Client: The target is a NirD/YgiW/YdeI family stress tolerance protein from Desulfovibrionaceae: MRISFPLLALALLSLLPPCPAEAAFLGPSATNAPASSLRECADAEEMTTCVLSGHIVRREHKNRYTFESEGGQMIVDIPPHVFGQLDVRPEQTVRLTGEVGGKRHPERMDTHLRVRYIEVLP

The starting nanobody, numbered sequentially, is: EVQLVESGGGLVQPGGSLTLSCAASGFDIIGFRMAWYRQAPGKKRELVAGVRRSGSTFYMDSVKGRFTISRDNAKNSVYLQMNSLRAEDTAVYYCAAYEVTSIDEEYWGQGTLVTVSS

Structure prediction before any mutation:
Amino acid sequence: MRISFPLLALALLSLLPPCPAEAAFLGPSATNAPASSLRECADAEEMTTCVLSGHIVRREHKNRYTFESEGGQMIVDIPPHVFGQLDVRPEQTVRLTGEVGGKRHPERMDTHLRVRYIEVLP
Amino acid sequence: EVQLVESGGGLVQPGGSLTLSCAASGFDIIGFRMAWYRQAPGKKRELVAGVRRSGSTFYMDSVKGRFTISRDNAKNSVYLQMNSLRAEDTAVYYCAAYEVTSIDEEYWGQGTLVTVSS
């Protein structure tokens, strides 16, 4: 006799599906903001968001500073309120978050990073 | 040695067209932002048009729709197509190159004269 027991689907029932791909916020955030390369940032269109790590090495004029990172230098605009109470020295590594800006100016093309946030790194 | 050499300037009547060319040597323009400037007699030099490494372009308002900047990285050259020329476009036109990761590295051509006159 006579009873073919099909292999029970019990082994199939014990297979949990792999977890679905976890949902994630796919936009920028303070902890997940993508790092930008200095070259990409320096040549980007206006309003491009950049996150750069490096050094504020010299004040040029008013709110304009030379920022040095891997790959070269660019101008950054850091208003006094963005510094806040920070006392930043050229030897300290900082992470700058900001947006690419430039004047619509008939005699110059003037691209810089408008800094919104400074983080001093250890 | 680094050089930018402009050509294509000349005398043209109002409403006419010219194509300016800028040939670069001694460096590869692919890493540079390129631009055309002009300087009319008695006026300060002004940006006319620019093209980024990405190929995106921008123009001063008075030339928008009439002028087109382009780059050819394979030929190491930049062009300015100028259409519907007006007397106020009369100037010496300069090609410029900016190394985008340096705040003080820029190169300039010697200029080519464009005269728009009846």

Consultant: All structures and binding changes here are computed predictions, not measurements.

Client: What does I103P do in the binder's CDR3?

Consultant: The starting design, our first reference, has no reliable pose, so I103 has no known partners. Predicted affinity is about the same, and the pose stays uncertain.

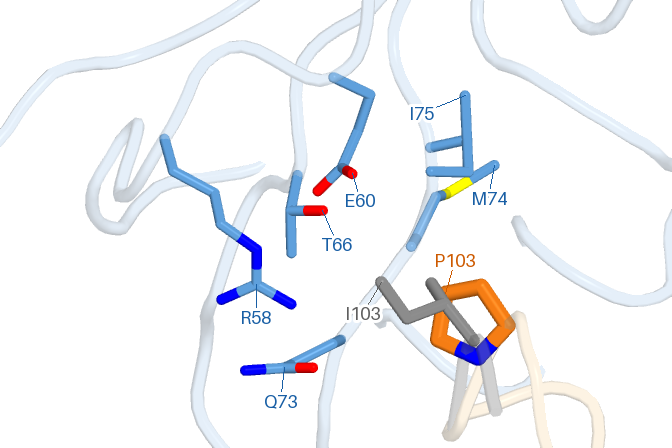
I103P near target Q73, M74 and I75, with the old side chain gray, the new one orange and target residues blue. These views use one predicted model apiece and draw its polar contacts as dashes; only those that persist from model to model count as bonds in the text.

Client: And G31W+Y98L+T101M, across CDR1 and CDR3?

Consultant: The original contacts are again unknown. Predicted affinity is lower, with no dependable pose to explain why.

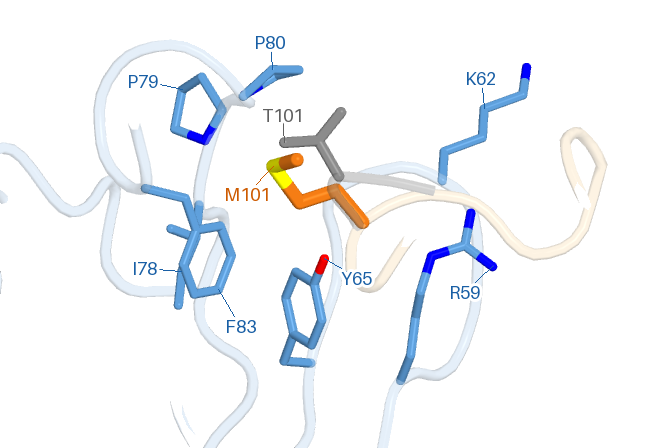
T101M near target Y65, I78 and F83, with the old binder laid onto the new pose.

Client: What about R52F+S56T+S102G, in CDR2 and CDR3?

Consultant: None of these has established partners. The mutant has lower predicted affinity and cannot be placed reliably either.

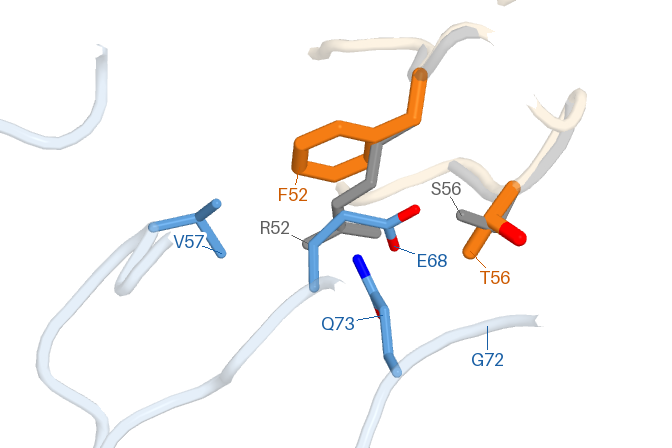
R52F+S56T near target V57, E68 and Q73, with the old binder laid onto the new pose.

Client: How does G31D+R53Y+I103V fare?

Consultant: It changes one residue in each CDR, all with unknown contacts. Predicted affinity is lower, and the unsettled pose offers no reason.

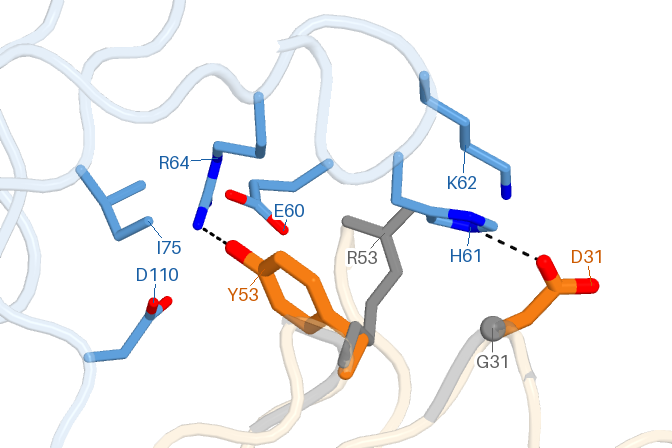
G31D+R53Y near target E60, K62 and R64, with the old binder laid onto the new pose.

Client: And R33Q+R53D+I103T?

Consultant: This removes two positive charges and a hydrophobic side chain, their partners undefined. Predicted affinity comes out lower, still without a trustworthy pose.

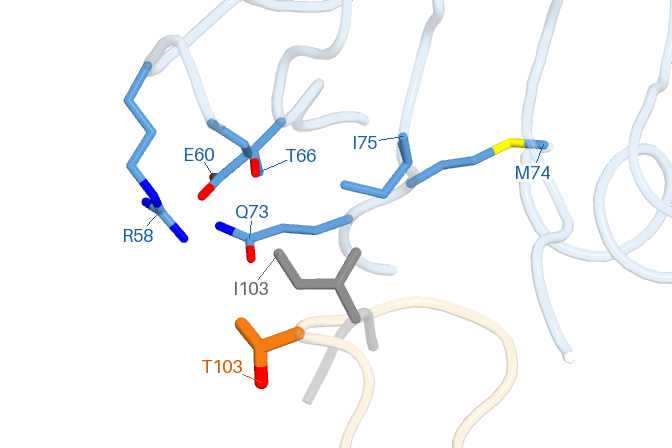
I103T near target Q73, M74 and I75.

Client: What about R53H alone?

Consultant: This CDR2 arginine has no assignable contacts. Predicted affinity is higher, and the mutant becomes the reference. A credible pose emerges, with H53 resting against target D43 and hydrogen bonding to it through the backbone. Target R39 is nearby, so shedding a long, positive side chain may ease crowding or repulsion.

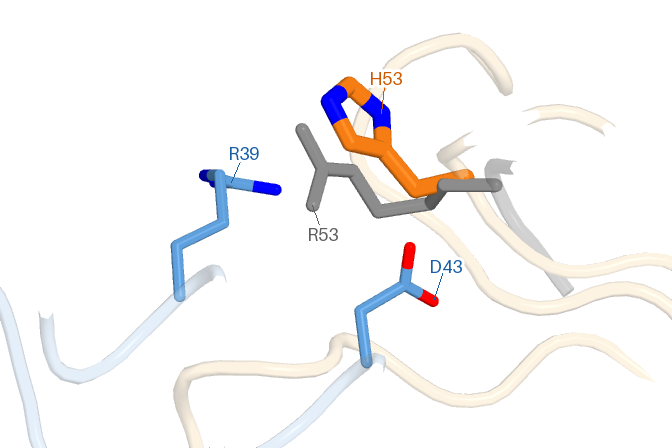
R53H beside target R39 and D43.

Client: What happens with S54K+S56G+F58P in CDR2?

Consultant: The S54 backbone bonds to target D43, S56 grazes target E45, and F58 lies against target M109. Predicted affinity is lower, and the pose becomes uncertain. Glycine and proline might unsettle the backbone, but no mutation can be singled out.

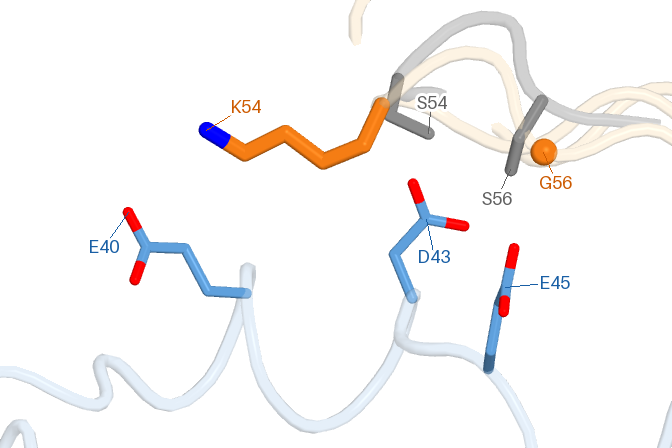
S54K+S56G near target E40, D43 and E45.

Client: And R33K in CDR1?

Consultant: R33 hydrogen bonds to target T111 and the backbone of target A42 and D43, and touches target M109. Predicted affinity is essentially unchanged, so the reference stays. Lysine keeps most of these contacts, trading the D43 backbone for that of M109. With small shifts elsewhere, the gains and losses seem to balance.

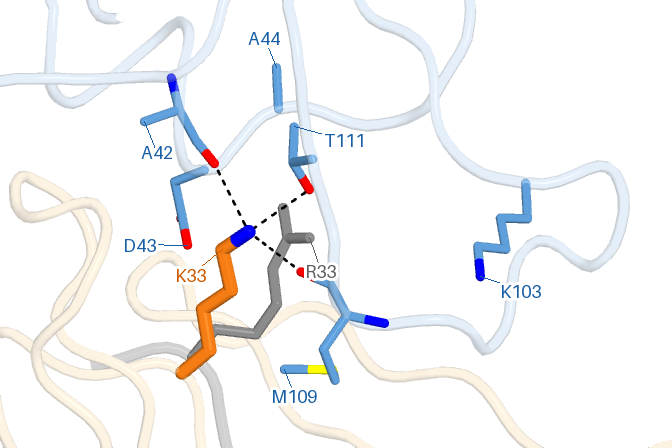
R33K among target A42, D43, M109 and T111.

Client: What does T101V do?

Consultant: T101, in CDR3, sits against target R39 and pairs backbone to backbone with target Q73. Predicted affinity is far lower, and no reliable pose remains. Valine is similar in size but has no hydroxyl, which suggests that this polar group matters.

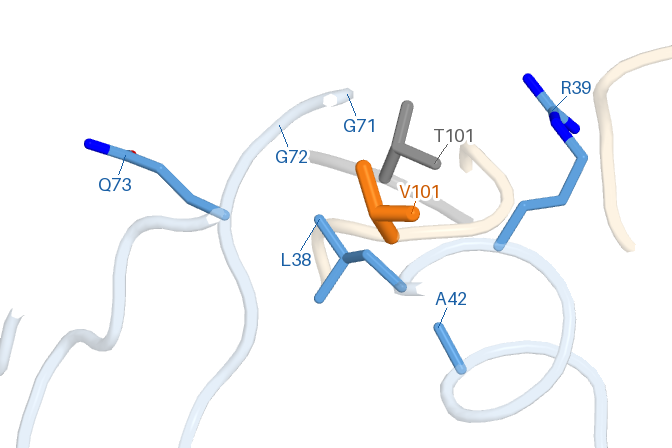
T101V laid onto the reference pose, near target R39, G71 and Q73.

Client: How about G31D by itself?

Consultant: The G31 backbone hydrogen bonds to target R39. The mutant's predicted affinity is far lower, its placement uncertain. Aspartate might be expected to attract arginine, so charge does not explain this. Perhaps it disturbs the shape of CDR1.

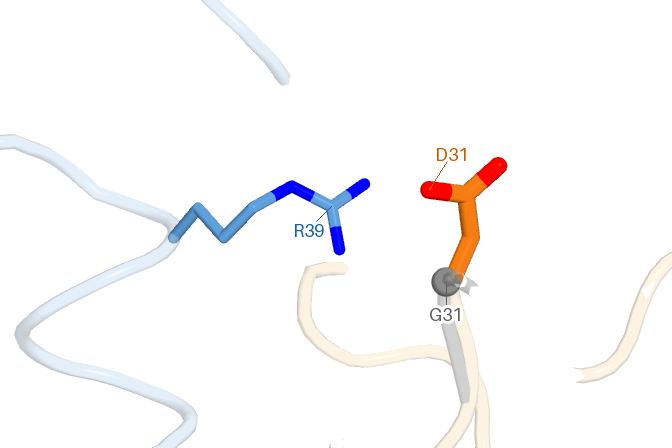
G31D laid onto the reference pose, beside target R39.

Client: And F58W?

Consultant: F58 makes a hydrophobic contact with target M109. With tryptophan, predicted affinity is much lower and the pose is no longer dependable. The larger ring may not fit there.

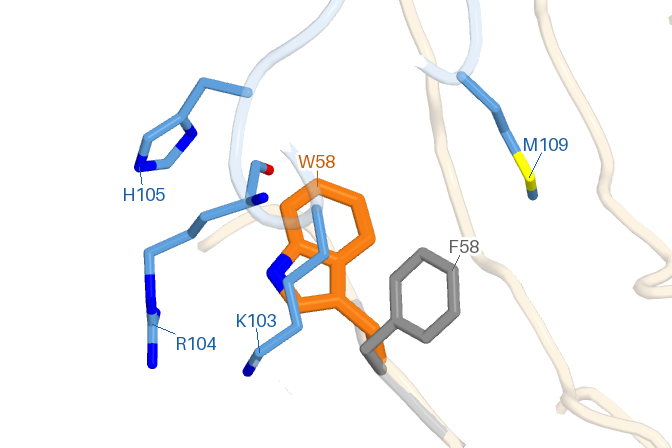
F58W laid onto the reference pose, near target K103, H105 and M109.

Client: What comes of I30D+R33K+I103P?

Consultant: I30 has no lasting contact, R33 engages target A42, D43, M109 and T111, and I103 lies on target T66, Q73, M74 and I75. Predicted affinity is far higher, making this the reference.

D30 also has no steady partner. K33 keeps target A42, M109 and T111, while P103 covers the target strand from Q73 to I75. Binder S54 and V100 gain contacts with target D43, and T101 with target L38, though binder E99 loses its salt bridge to target R39. Proline may stiffen CDR3 usefully. However, R33K and I103P were each neutral alone, the latter in the starting design, and I30D is not isolated, so the credit goes to the combination.

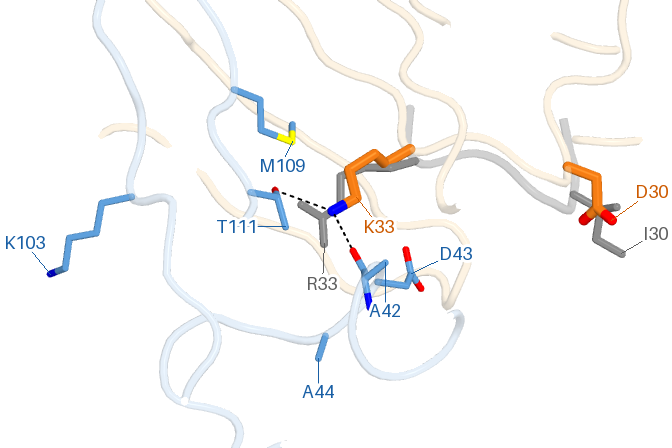
I30D+R33K with target A42, D43, M109 and T111.

Client: What about H53W+F58L+E106Q?

Consultant: H53 contacts target D43, F58 meets target M109, and E106 in CDR3 forms a salt bridge with target R108. Predicted affinity is lower. W53 adds contact with target R39, and binder R52 bonds to the target D43 backbone, but L58 only brushes M109 and Q106 loses the bridge. Those losses may outweigh the gains.

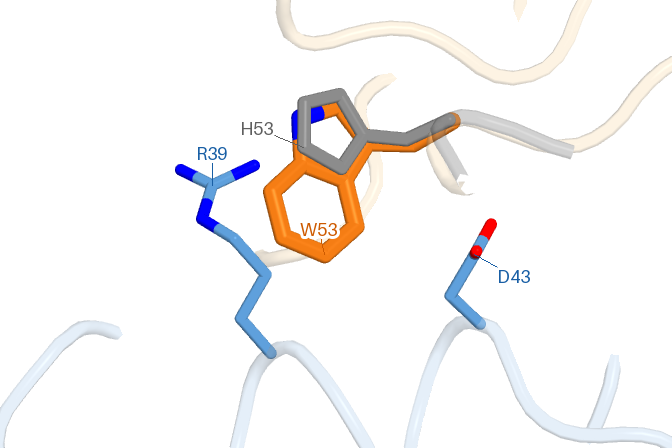
H53W beside target R39 and D43.

Client: And H53A?

Consultant: H53 leans on target D43 and bonds to it through the backbone. Alanine gives higher predicted affinity and joins the reference. The backbone bond survives without the ring, suggesting that this position needs its main chain more than any bulk.

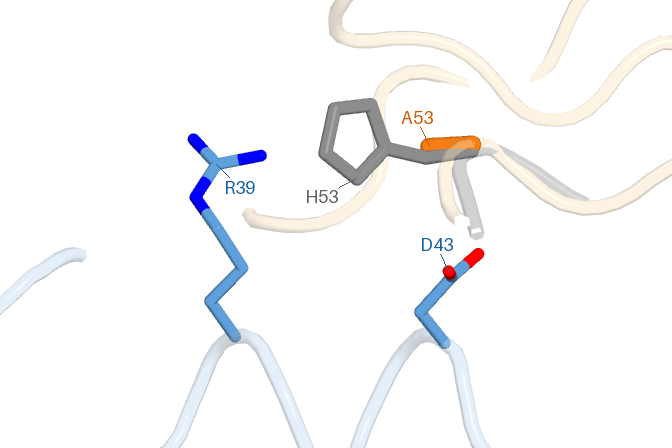
H53A beside target R39 and D43.

Client: How does S54K do alone?

Consultant: S54 bonds to target D43 through both backbone and side chain. Predicted affinity hardly moves, and serine stays. Lysine keeps only the backbone bond, so the hydroxyl seems dispensable, or attraction to the acidic patch compensates.

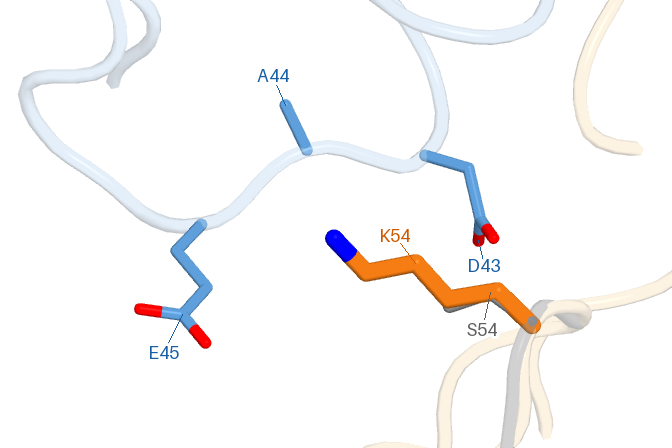
S54K near target D43, A44 and E45.

Client: What about G31Q?

Consultant: In this reference, G31 only skims target R39. Predicted affinity is similar, so glycine remains. Glutamine lies along R39 and hydrogen bonds to it, perhaps gaining only enough to pay for immobilizing a flexible side chain.

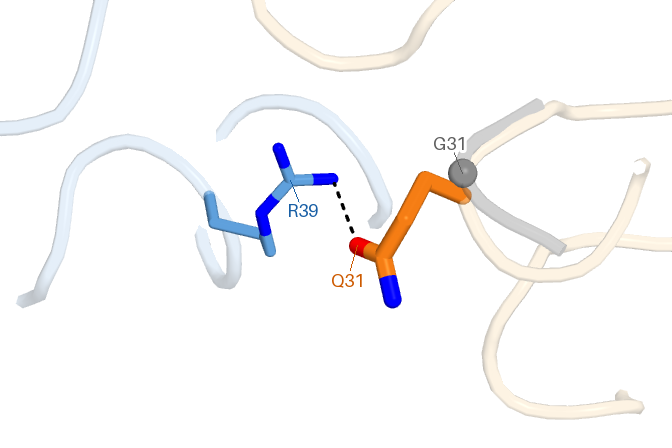
G31Q beside target R39.

Client: And R52K+A53Y+E99P?

Consultant: R52 spans target D43, A44 and E45, close to the like charge of target K103. The A53 backbone bonds to target D43, and E99 lightly touches target R39. Predicted affinity is far lower, with no reliable pose. Lost arginine packing, bulk at 53 or a proline distorting CDR3 could each contribute.

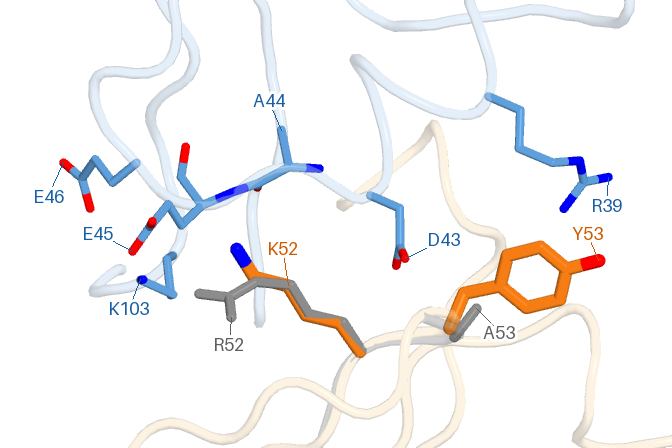
R52K+A53Y laid onto the reference pose, near target R39, D43, E45 and K103.

Client: What does G31L do?

Consultant: G31 has just its glancing contact with target R39. Predicted affinity is lower. Leucine scarcely reaches R39 either, and binder P103 gains a backbone bond to target R108, so the contacts do not explain the decline.

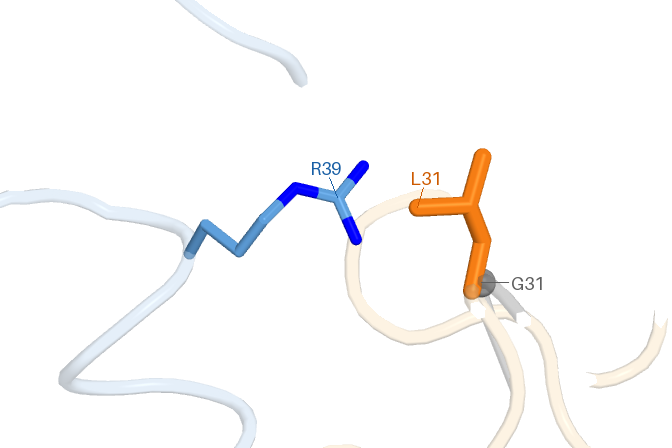
G31L beside target R39.

Client: Which design comes out best?

Consultant: The one carrying I30D+R33K+R53A+I103P, with a confidently modelled interface and far higher predicted affinity than the start: EVQLVESGGGLVQPGGSLTLSCAASGFDIDGFKMAWYRQAPGKKRELVAGVRASGSTFYMDSVKGRFTISRDNAKNSVYLQMNSLRAEDTAVYYCAAYEVTSPDEEYWGQGTLVTVSS

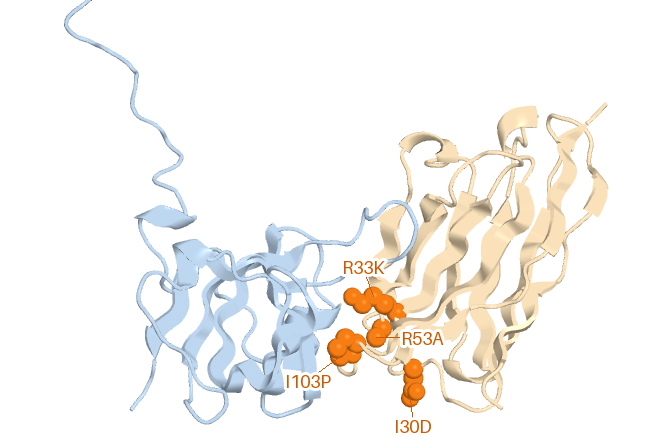
The final complex, with the target pale blue, the binder pale orange and the side chains of I30D+R33K+R53A+I103P as orange spheres.

Client: So what does this target want from a binder?

Consultant: The predictions favor a grip on three patches. Around target R39 to E45, binder R52 and V100 supply packing, while the backbone at binder 53 and 54 bonds to target D43. Small alanine does best at 53, and 54 accepts serine or lysine.

Along the target strand from Q73 to I75, they favor binder T101, which also hydrogen bonds to the target G71 backbone, and a compact nonpolar residue at binder 103, where proline comes together with D30 and K33.

At the target loop from E107 to M109, binder F58, Y98 and a long, positive side chain at 33 surround M109. Framework Y37 and R45 bond to the loop's backbone, and acidic binder E106 pairs with target R108.

The predictions argue against valine at binder 101, tryptophan at 58, and aspartate or leucine at 31. Large aromatics at 53 and loss of the charge at 106 are also suspect, though that evidence comes only from combined mutations.